# Shaping an antibody against a Methanothrix PqqD family protein

Our target is a PqqD family protein from Methanothrix, possibly a single domain of it: MDTKETIHKCSNIKRRDTGSHLILFSLDTGMLLEFNFTAKFIWDICDGRTVEDIQALYAQEFEIGMDDAKSDVEDIIQILKTKGYVS

Our starting binder is this antibody Fv: VH: QVHLQQSGAELLRPGTSVKMSCKASGYSFIRYNMGWTKQRPGHGLEWIGDIIPYNGDTNYNEKFKGKATLTADKSSSTAYMQFSSLTSEDSAIYYCARIKPKYFIIPTFDYWGQGTSVTVSS VL: DIILTQDELSNPVTSGESVSISCRSSKSAVNYGGYTSLNWFLQRPGQSPQLLIYLASKRFSGVSDRFSGSGSGTDFTLEISRVKAEDVGVYYCQQTLGGLSTFGGGTKLEIK

Here is the predicted structure of the unmutated complex.
């Protein structure tokens, strides 16, 4: 994944916070996905940031090394892209 | 090296309470959930609940609501479970287990503590 | 609640043979994202459970390739090839759909 790529939230996404979880519903695709607290963190900070910056924020927030942060963030961002939540 | 160290065995009287601990090491405590299970002889494994140490949120098996209380102390990387109003039915081995988070709700209980034996005698 | 049913093995298994352990779920274990929330554990005598398989078919780090998981929906199988003495214990399946977990009753593996 290109870590210098800037992530943008797609329009027409409804957000519902269920406490520790995050539900995203795309009005364009009709898809509903439920995300855990780590994916919720990424969603809440990703707009207008590079993948590299998201990885750094994630590593700091969860007190982990950059290799683990890269793995988690790349997995989550790839799903968000494939499912039409970010570009 | 991921390790979960549980508190020692407890011998207790009916009607009392117990608080047991699970100290985590070798990983970021706040990145994972901590789950708790009960194992009675002949009854297999039973999920009690889990906690998110990052924010303190809990999720309980309905059977244990009001019975079990889960807490976590981020500064000591320690999760706690308190059982109230003990009966002989509570005599069991109790395990903590780390729950690997996933971007979806797919809990994976990957590393387990050694167990805390609780005996409630009349 | 989702009930997981595990069958008993009728007899001790001969060392070096293969064995299949079944787990049947009262409801589909597939979540919104299409992932199967089904785990397998081994509990050796006197030890805590250890994770073998997650997501129905993925081996956990350090687990021998003699263990493989398969199935989807409601019917799941753990296969153990070339059974060794170290494989003795109780095997549990676990579902974690919606963050609410249940375990199967366990399947005891003995070697003669």
């Amino acid at each position: 994944m290109d870590t210098k790529e800037t992530i943008h939230k797609c329009s027409n996404i409804k957000r519902r916070d269920t406490g520790s979880h995050l539900i995203l519903f795309s009005l364009d695709t009709g898809m509903l996905l439920e995300f855990n607290f780590t994916a919720k963190f990424i969603w809440d900070i990703c707009d207008g940031r590079t993948v590299e910056d998201i990885q750094a924020l994630y590593a700091q927030e969860f007190e982990i090394g950059m290799d683990d942060a890269k793995s988690d963030v790349e997995d989550i961002i790839q799903i968000l892209k494939t499912k039409g939540y970010v570009s | 090296q991921v390790h979960l160290q549980q508190s020692g065995a407890e011998l207790l009287r009916p009607g009392t309470s117990v608080k047991m601990s699970c100290k985590a090491s070798g990983y970021s405590f706040i990145r994972y959930n901590m789950g708790w299970t009960k194992q009675r002889p002949g009854h297999g494994l039973e999920w009690i609940g889990d906690i998110i140490p990052y924010n303190g949120d809990t999720n309980y098996n309905e059977k244990f609501k009001g019975k079990a209380t889960l807490t976590a102390d981020k500064s000591s990387s320690t999760a706690y479970m308190q059982f109230s109003s003990l009966t002989s039915e509570d005599s069991a081995i109790y395990y903590c287990a780390r729950i690997k988070p996933k971007y979806f709700i797919i809990p994976t209980f990957d590393y387990w503590g050694q167990g805390t034996s609780v005996t409630v005698s009349s | 609640d989702i009930i997981l049913t595990q069958d008993e093995l009728s007899n001790p298994v001969t060392s070096g043979e293969s064995v299949s352990i079944s787990c049947r779920s009262s409801k589909s274990a597939v979540n919104y994202g299409g992932y199967t929330s089904l785990n397998w554990f081994l509990q050796r005598p006197g030890q805590s459970p250890q994770l073998l398989i997650y997501l129905a078919s993925k081996r956990f780090s350090g687990v021998s390739d003699r263990f493989s998981g398969s199935g989807s929906g409601t019917d799941f199988t753990l296969e153990i090839s070339r059974v060794k003495a170290e494989d003795v214990g109780v095997y549990y399946c676990q579902q974690t759909l919606g963050g609410l977990s249940t375990f199967g009753g366990g399947t005891k593996l003995e070697i003669k």

Antibody residues are marked HC for heavy chain or LC for light chain, and are numbered sequentially along each chain. Unmarked residues belong to the target. Every structure and binding outcome you will see is computed, not measured.

Let's tour the site. HC CDR1 and CDR2 face a helical patch around F37, F62 and D72, and CDR2 also reaches the loop at S20. HC CDR3 follows the strand from L33 toward N36 and meets the helix bearing D75, I76 and I79. LC CDR1 touches L32. Each variant is built on the best design so far, which we call the parent.

## HC I52->F and LC Y32->F

We begin with this pair, whose predicted binding is far weaker than the parent's. HC I52 sits against S20 and F37, and LC Y32 against L32. A phenyl ring may crowd the first spot, but the variant has no reliable pose, so we cannot assign blame.

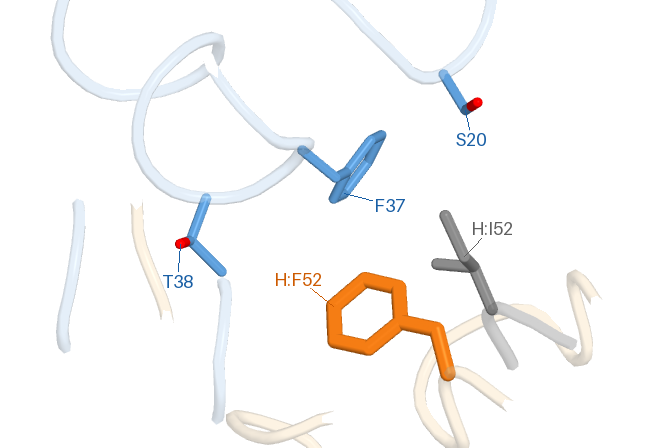
Here is HC I52->F by S20, F37 and T38, with the old side chain gray, the new one orange and target residues blue. Here and below, any dashes link polar atoms that lie close in one sampled model; the discussion ignores those that don't recur across predictions.

## HC R31->K and HC D57->Y

Set against the parent, this variant is a stronger predicted binder. HC K31 keeps the salt bridge to D72 and the contact with I64, and adds Y58 and F62. HC Y57 gives up hydrogen bonds to S20 and lies against G19 and S20. Elsewhere, HC I105 gains a backbone hydrogen bond with E34. Lysine's slender chain plausibly suits an aromatic patch with an acid beside it. Both mutations go forward.

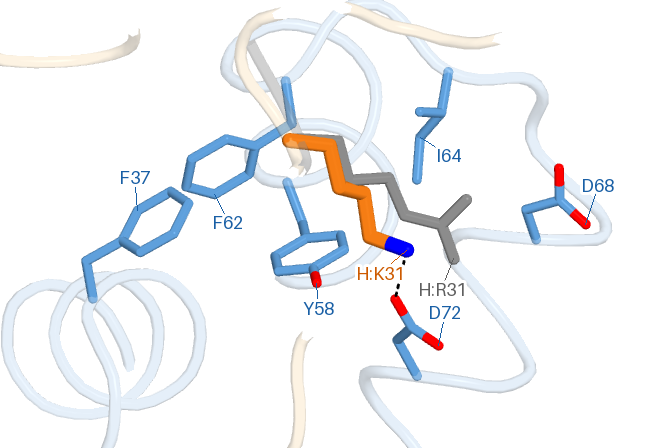
HC R31->K appears among Y58, F62, I64 and D72.

## HC N33->G and HC Y57->L

The binder carrying these shows essentially no change in predicted affinity, so we keep the parent. HC N33 only grazes F37, and glycine makes no lasting contact. HC L57 holds G19, while both it and HC I52 lose S20, apparently at little net cost.

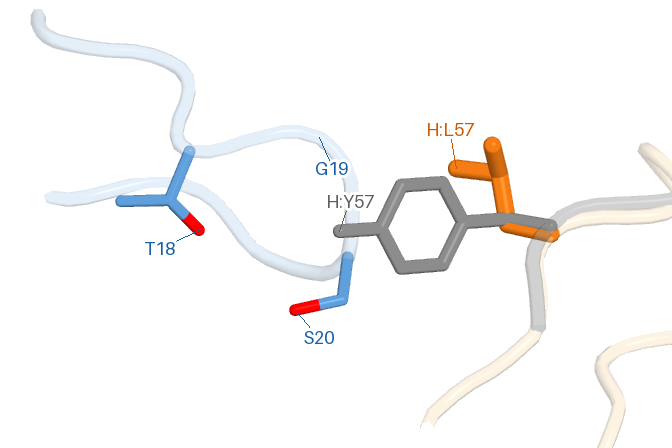
HC Y57->L is shown beside T18, G19 and S20.

## HC I30->P, HC Y57->K, HC Y103->D and HC F104->H

This variant is a far weaker binder in the prediction, with no dependable pose. The parent's residues here touch F62 and E63, the S20 loop, and the nonpolar surface around I79. HC D103 would put an acid near D75, and HC H104 brings polarity toward L33 and F35. Either could hurt.

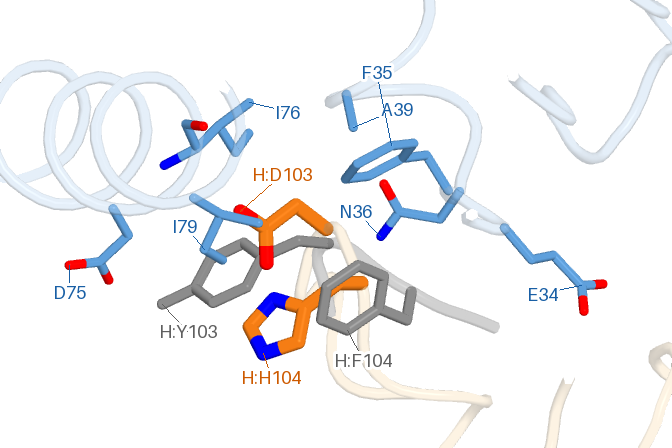
HC F104->H and HC Y103->D are drawn near F35, N36, D75 and I79.

## HC S28->E and HC Y57->H

Modelled binding moves sharply downward, and the pose is uncertain. HC S28 hydrogen-bonds to the backbone of F62, a job glutamate is poorly suited for, especially with E61 and E63 nearby. Histidine also offers the S20 loop a smaller ring.

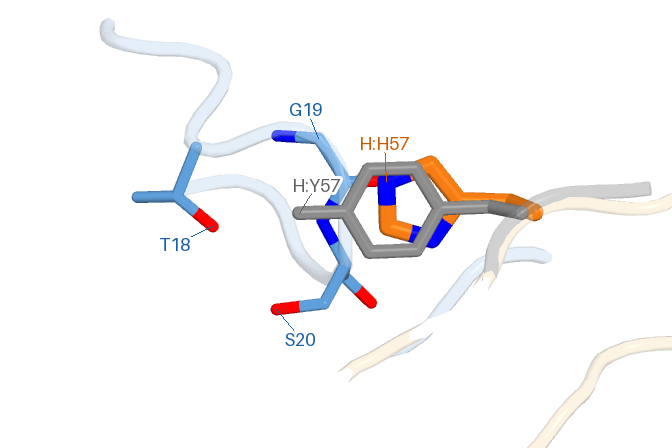
HC Y57->H sits beside T18, G19 and S20.

## HC S28->M, HC Y32->L, HC Y54->F and LC G33->R

These mutations are predicted to make the antibody bind far worse. Gone are the hydroxyls that let HC S28 bond to the F62 backbone and HC Y54 to E61. HC Y32 and LC G33 only skim F37 and L33, respectively. Lost hydrogen bonds are a reasonable suspect, though we have no trustworthy pose to check.

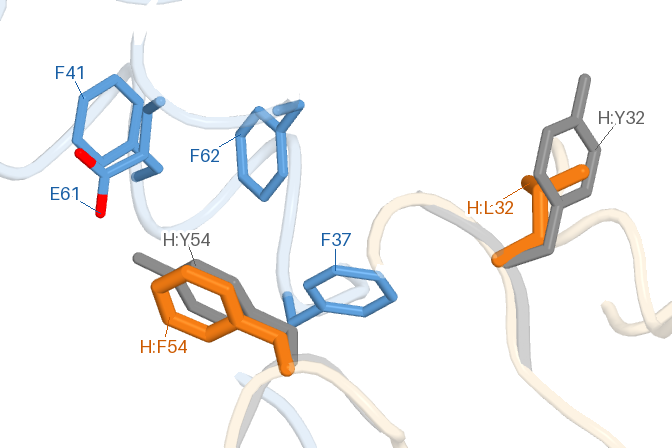
HC Y54->F and HC Y32->L, laid onto the parent's pose, appear near F37, E61 and F62.

## HC N33->H and HC Y57->L

Here the computed binding is weaker than the parent's. HC H33 now presses on F37 and HC L57 touches G19 and S20, but HC I105 loses its backbone bond with E34. The same leucine is tolerated alongside HC G33, which points to the histidine, perhaps through crowding.

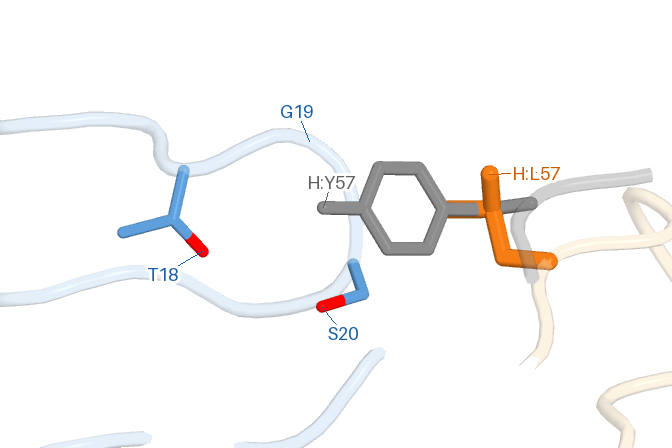
HC Y57->L is seen with T18, G19 and S20.

## HC K31->R and HC Y57->M

Against the parent, this is a weaker predicted binder. Arginine keeps D72 and I64 but loses Y58 and F62, and methionine keeps only G19. HC P101 gains a backbone hydrogen bond to N36, yet the thinner packing seems to matter more.

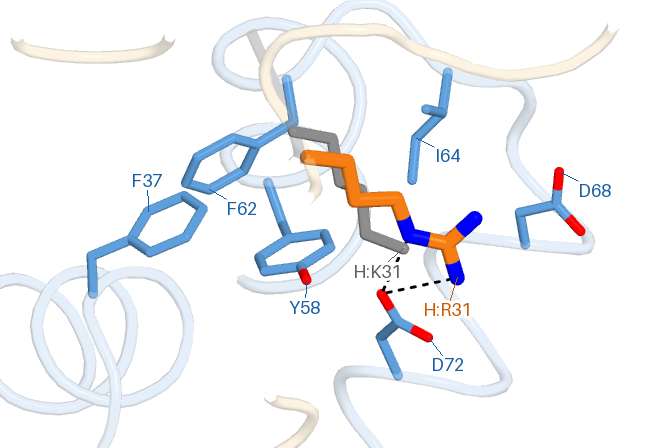
HC K31->R is shown among Y58, F62, I64 and D72.

## HC N33->H, HC Y54->P, HC Y57->A and HC Y103->E

This binder shows a large loss of predicted affinity and no settled pose. The mutations strip aromatic rings from F37 and F62, from the S20 loop and from the I79 helix. They also bring back HC H33 and place an acid near D75, so we have many possible causes.

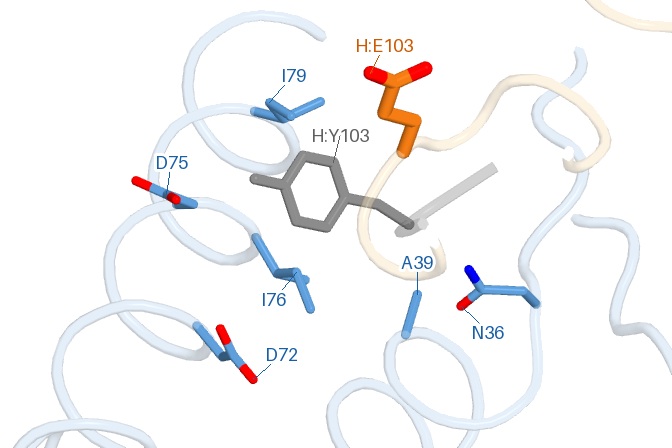
HC Y103->E appears near D72, D75, I76 and I79.

## HC S28->D and HC Y103->R

This pair is expected to bind far more weakly, again without a credible pose. Arginine might complement D75, though it replaces a ring resting on I76 and I79. Aspartate replaces the serine that bonds to the F62 backbone. Notice that every replacement of HC S28 comes with a steep predicted drop, but always alongside other mutations.

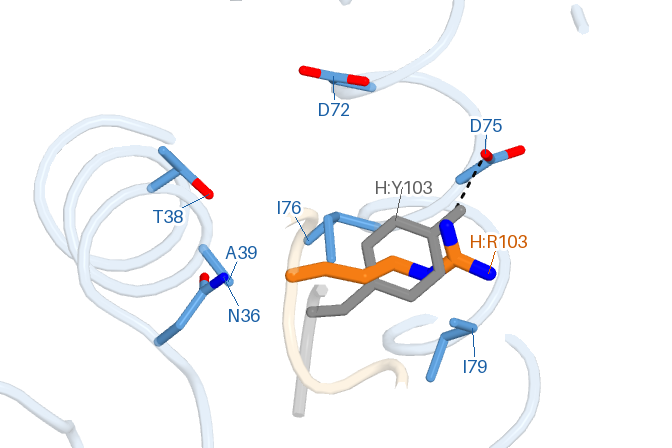
HC Y103->R is drawn near N36, D75, I76 and I79.

## HC I105->Y and LC Y32->L

Per the model, binding moves upward. HC Y105 preserves the contacts with H21, E34, F35 and N36, including the backbone bond with E34. LC L32 keeps the target's L32 but releases E34, and HC K31 loses Y58. These contacts don't explain the gain. Both mutations join the parent.

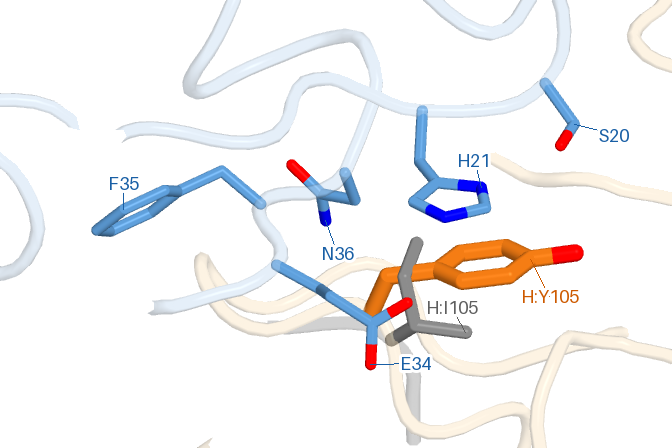
HC I105->Y lies beside H21, E34, F35 and N36.

## HC I30->V and HC Y103->K

With these, the antibody is predicted to bind about as before, and the parent stands. The smaller HC V30 still reaches F62 and E63. HC K103 retains the backbone bond with N36 and the contact with I79, and trades I76 for a salt bridge to D75, seemingly an even exchange.

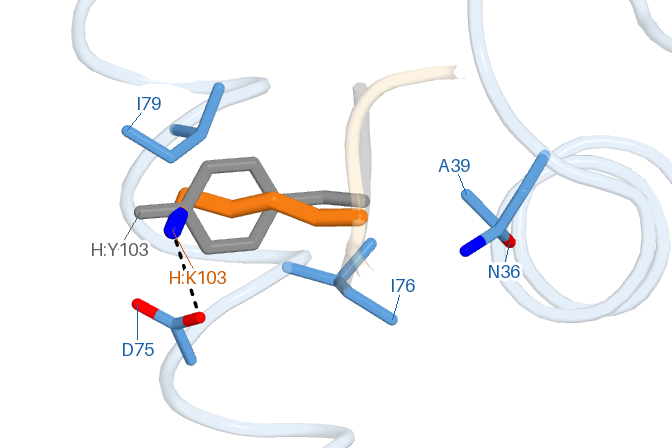
HC Y103->K is shown with N36, D75, I76 and I79.

## HC Y32->K, HC K102->R, HC Y105->F and LC G33->D

This variant's modelled binding is far weaker than the parent's. HC K32, like the tyrosine, hardly meets F37. HC R102 loses a salt bridge to D75, HC F105 loses F35 and N36, and HC F104 leaves L33. LC D33 gains L33 and a hydrogen bond to the E34 backbone, and HC Y103 bonds to D75. I would suspect the loosened CDR3 packing, or the new acid beside E34.

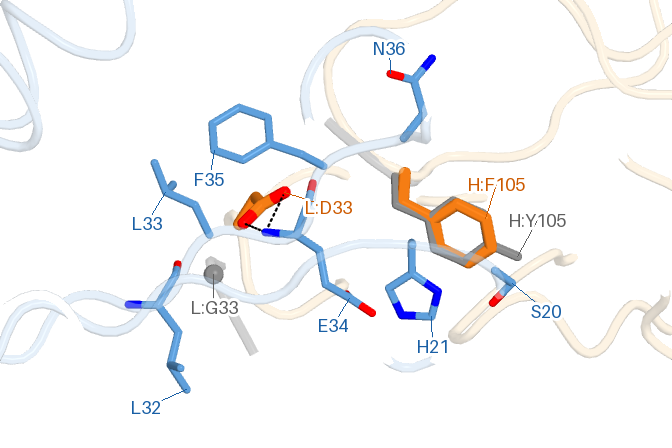
HC Y105->F and LC G33->D appear along L33, E34, F35 and N36.

## HC P101->S, HC Y103->K, HC Y105->T and LC G33->N

Set against the parent, this is a stronger predicted binder, and all four mutations go forward. Watch how CDR3 rearranges. HC K103 nearly lets go of the target, and HC K102 loses its bond to N36. HC F104 leaves L33 and F35 and takes over tyrosine's former role, bonding backbone to backbone with N36 and nestling against A39, D72, D75, I76 and I79.

Meanwhile, HC S101 closes on N36, and HC K31 gains T38 and Y58. The smaller HC T105 narrows its contacts to E34 and bonds to its backbone. LC N33 also bonds there, without adding charge, and leans on L33. Removing the proline may permit this shift, but no mutation earns the credit alone.

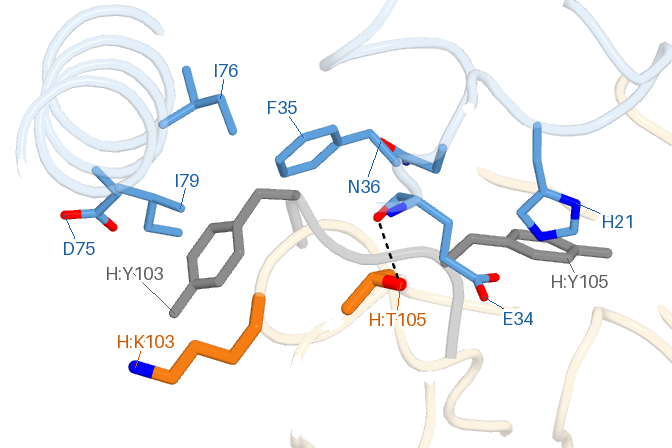
HC Y105->T and HC Y103->K are shown with E34, N36, D75 and I79.

## HC F104->N and LC N33->G

This binder shows a loss of predicted affinity. Neither new residue holds steady contact, so the ring against the helix and the light chain's bond to E34 both vanish. LC L32 loses E34 too. New contacts from HC S101 to N36 and HC T105 to F35 apparently fall short of compensating.

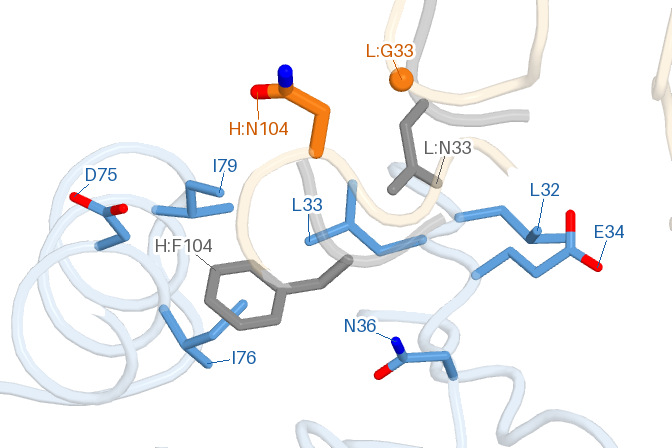
HC F104->N and LC N33->G are drawn near L33, E34, I76 and I79.

## HC S101->R and LC N33->Y

This variant is a far weaker binder in the model. Both new residues keep their predecessors' contacts, HC R101 with N36 and LC Y33 with L33 and E34. Yet HC T105 loses its bond to E34, HC F104 loses A39, and HC K31 loses T38. The added bulk may push these residues out of place.

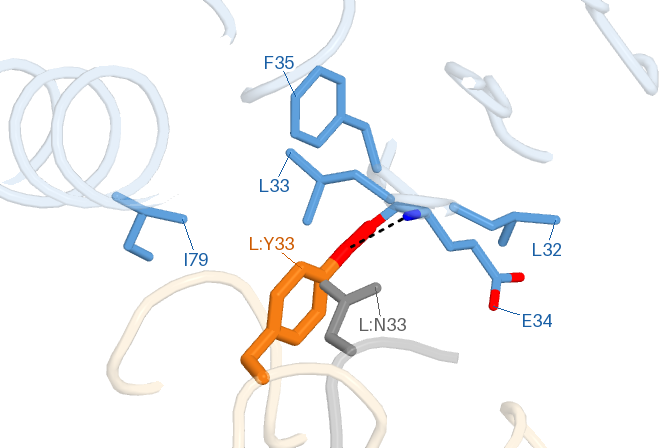
LC N33->Y sits beside L32, L33, E34 and F35.

## HC K31->A and HC Y54->W

Computed binding moves downward. Tryptophan keeps tyrosine's contacts, including the E61 hydrogen bond, and adds F41. Alanine, however, loses the D72 salt bridge and only brushes the surrounding patch, which is the likelier cost. HC F104 also loses D72 and D75, and HC T105 its bond to E34.

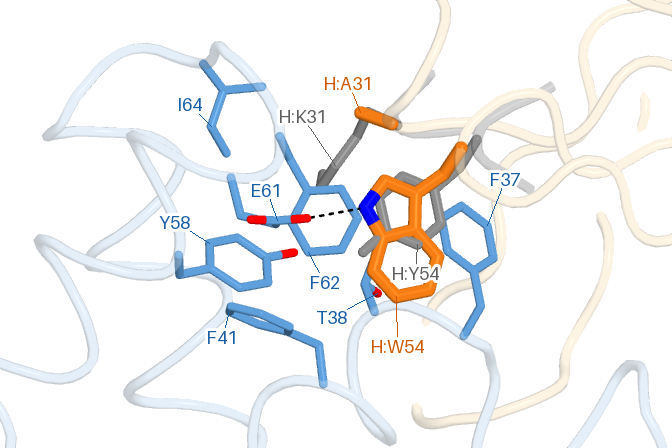
HC Y54->W and HC K31->A appear among F37, F41, E61 and F62.

## HC T105->I and LC L32->Y

Restoring these starting residues is predicted to make the antibody bind worse. LC Y32 touches L32 and E34, just as leucine does. HC I105 spreads over H21, E34, F35 and N36, but lacks threonine's hydrogen bond. HC F104 regains F35 while losing A39 and its backbone bond with N36. Despite other new contacts, CDR3 seems to slip toward its earlier arrangement.

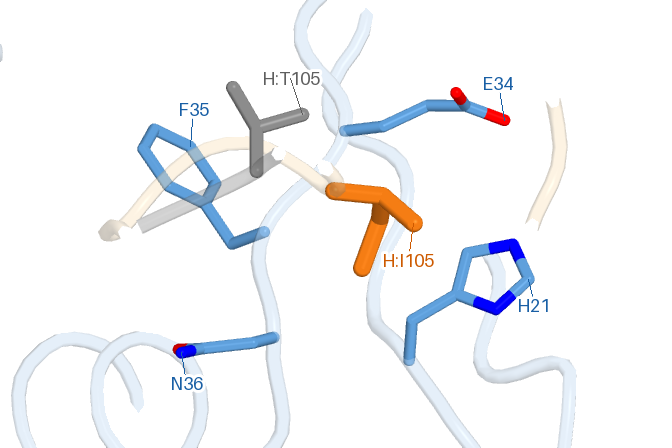
HC T105->I is shown beside H21, E34, F35 and N36.

## What this target wants

Our best design carries HC R31->K, HC D57->Y, HC P101->S, HC Y103->K, HC I105->T, LC Y32->L and LC G33->N. It is predicted to bind far better than the start, with a confidently modelled interface.

Here is its sequence: VH: QVHLQQSGAELLRPGTSVKMSCKASGYSFIKYNMGWTKQRPGHGLEWIGDIIPYNGYTNYNEKFKGKATLTADKSSSTAYMQFSSLTSEDSAIYYCARIKSKKFTIPTFDYWGQGTSVTVSS VL: DIILTQDELSNPVTSGESVSISCRSSKSAVNLNGYTSLNWFLQRPGQSPQLLIYLASKRFSGVSDRFSGSGSGTDFTLEISRVKAEDVGVYYCQQTLGGLSTFGGGTKLEIK

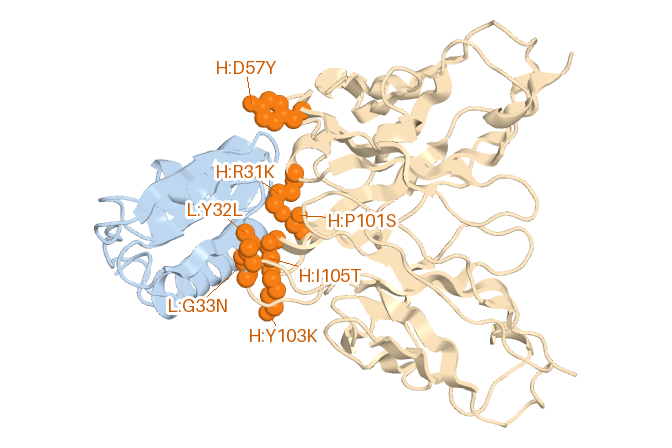
The whole complex shows the target in pale blue, the binder in pale orange and side chains changed from the start as orange spheres.

Remembering that these mutations come in groups, what do the predictions favor? At the helical patch, they favor lysine at HC 31, lying across Y58 and F62 while pairing with D72. Around it, they favor serine at HC 28 for the F62 backbone, a branched nonpolar residue at HC 30, and tyrosine at HC 54 for F37 and E61. By the S20 loop, they favor isoleucine at HC 52 and tyrosine at HC 57, where leucine can be tolerated.

In CDR3, they favor phenylalanine at HC 104 against I76 and I79, with its backbone paired to N36. Along the strand, they favor compact polar residues: serine at HC 101 by N36, and threonine at HC 105 and asparagine at LC 33 for the E34 backbone. Leucine at LC 32 covers the target's L32.

Finally, the predictions caution against new acids near this already acidic site, and against extra bulk at HC 33, HC 101 or LC 33. More contact at one position is no sure gain if it disturbs the backbone bonds with E34 and N36.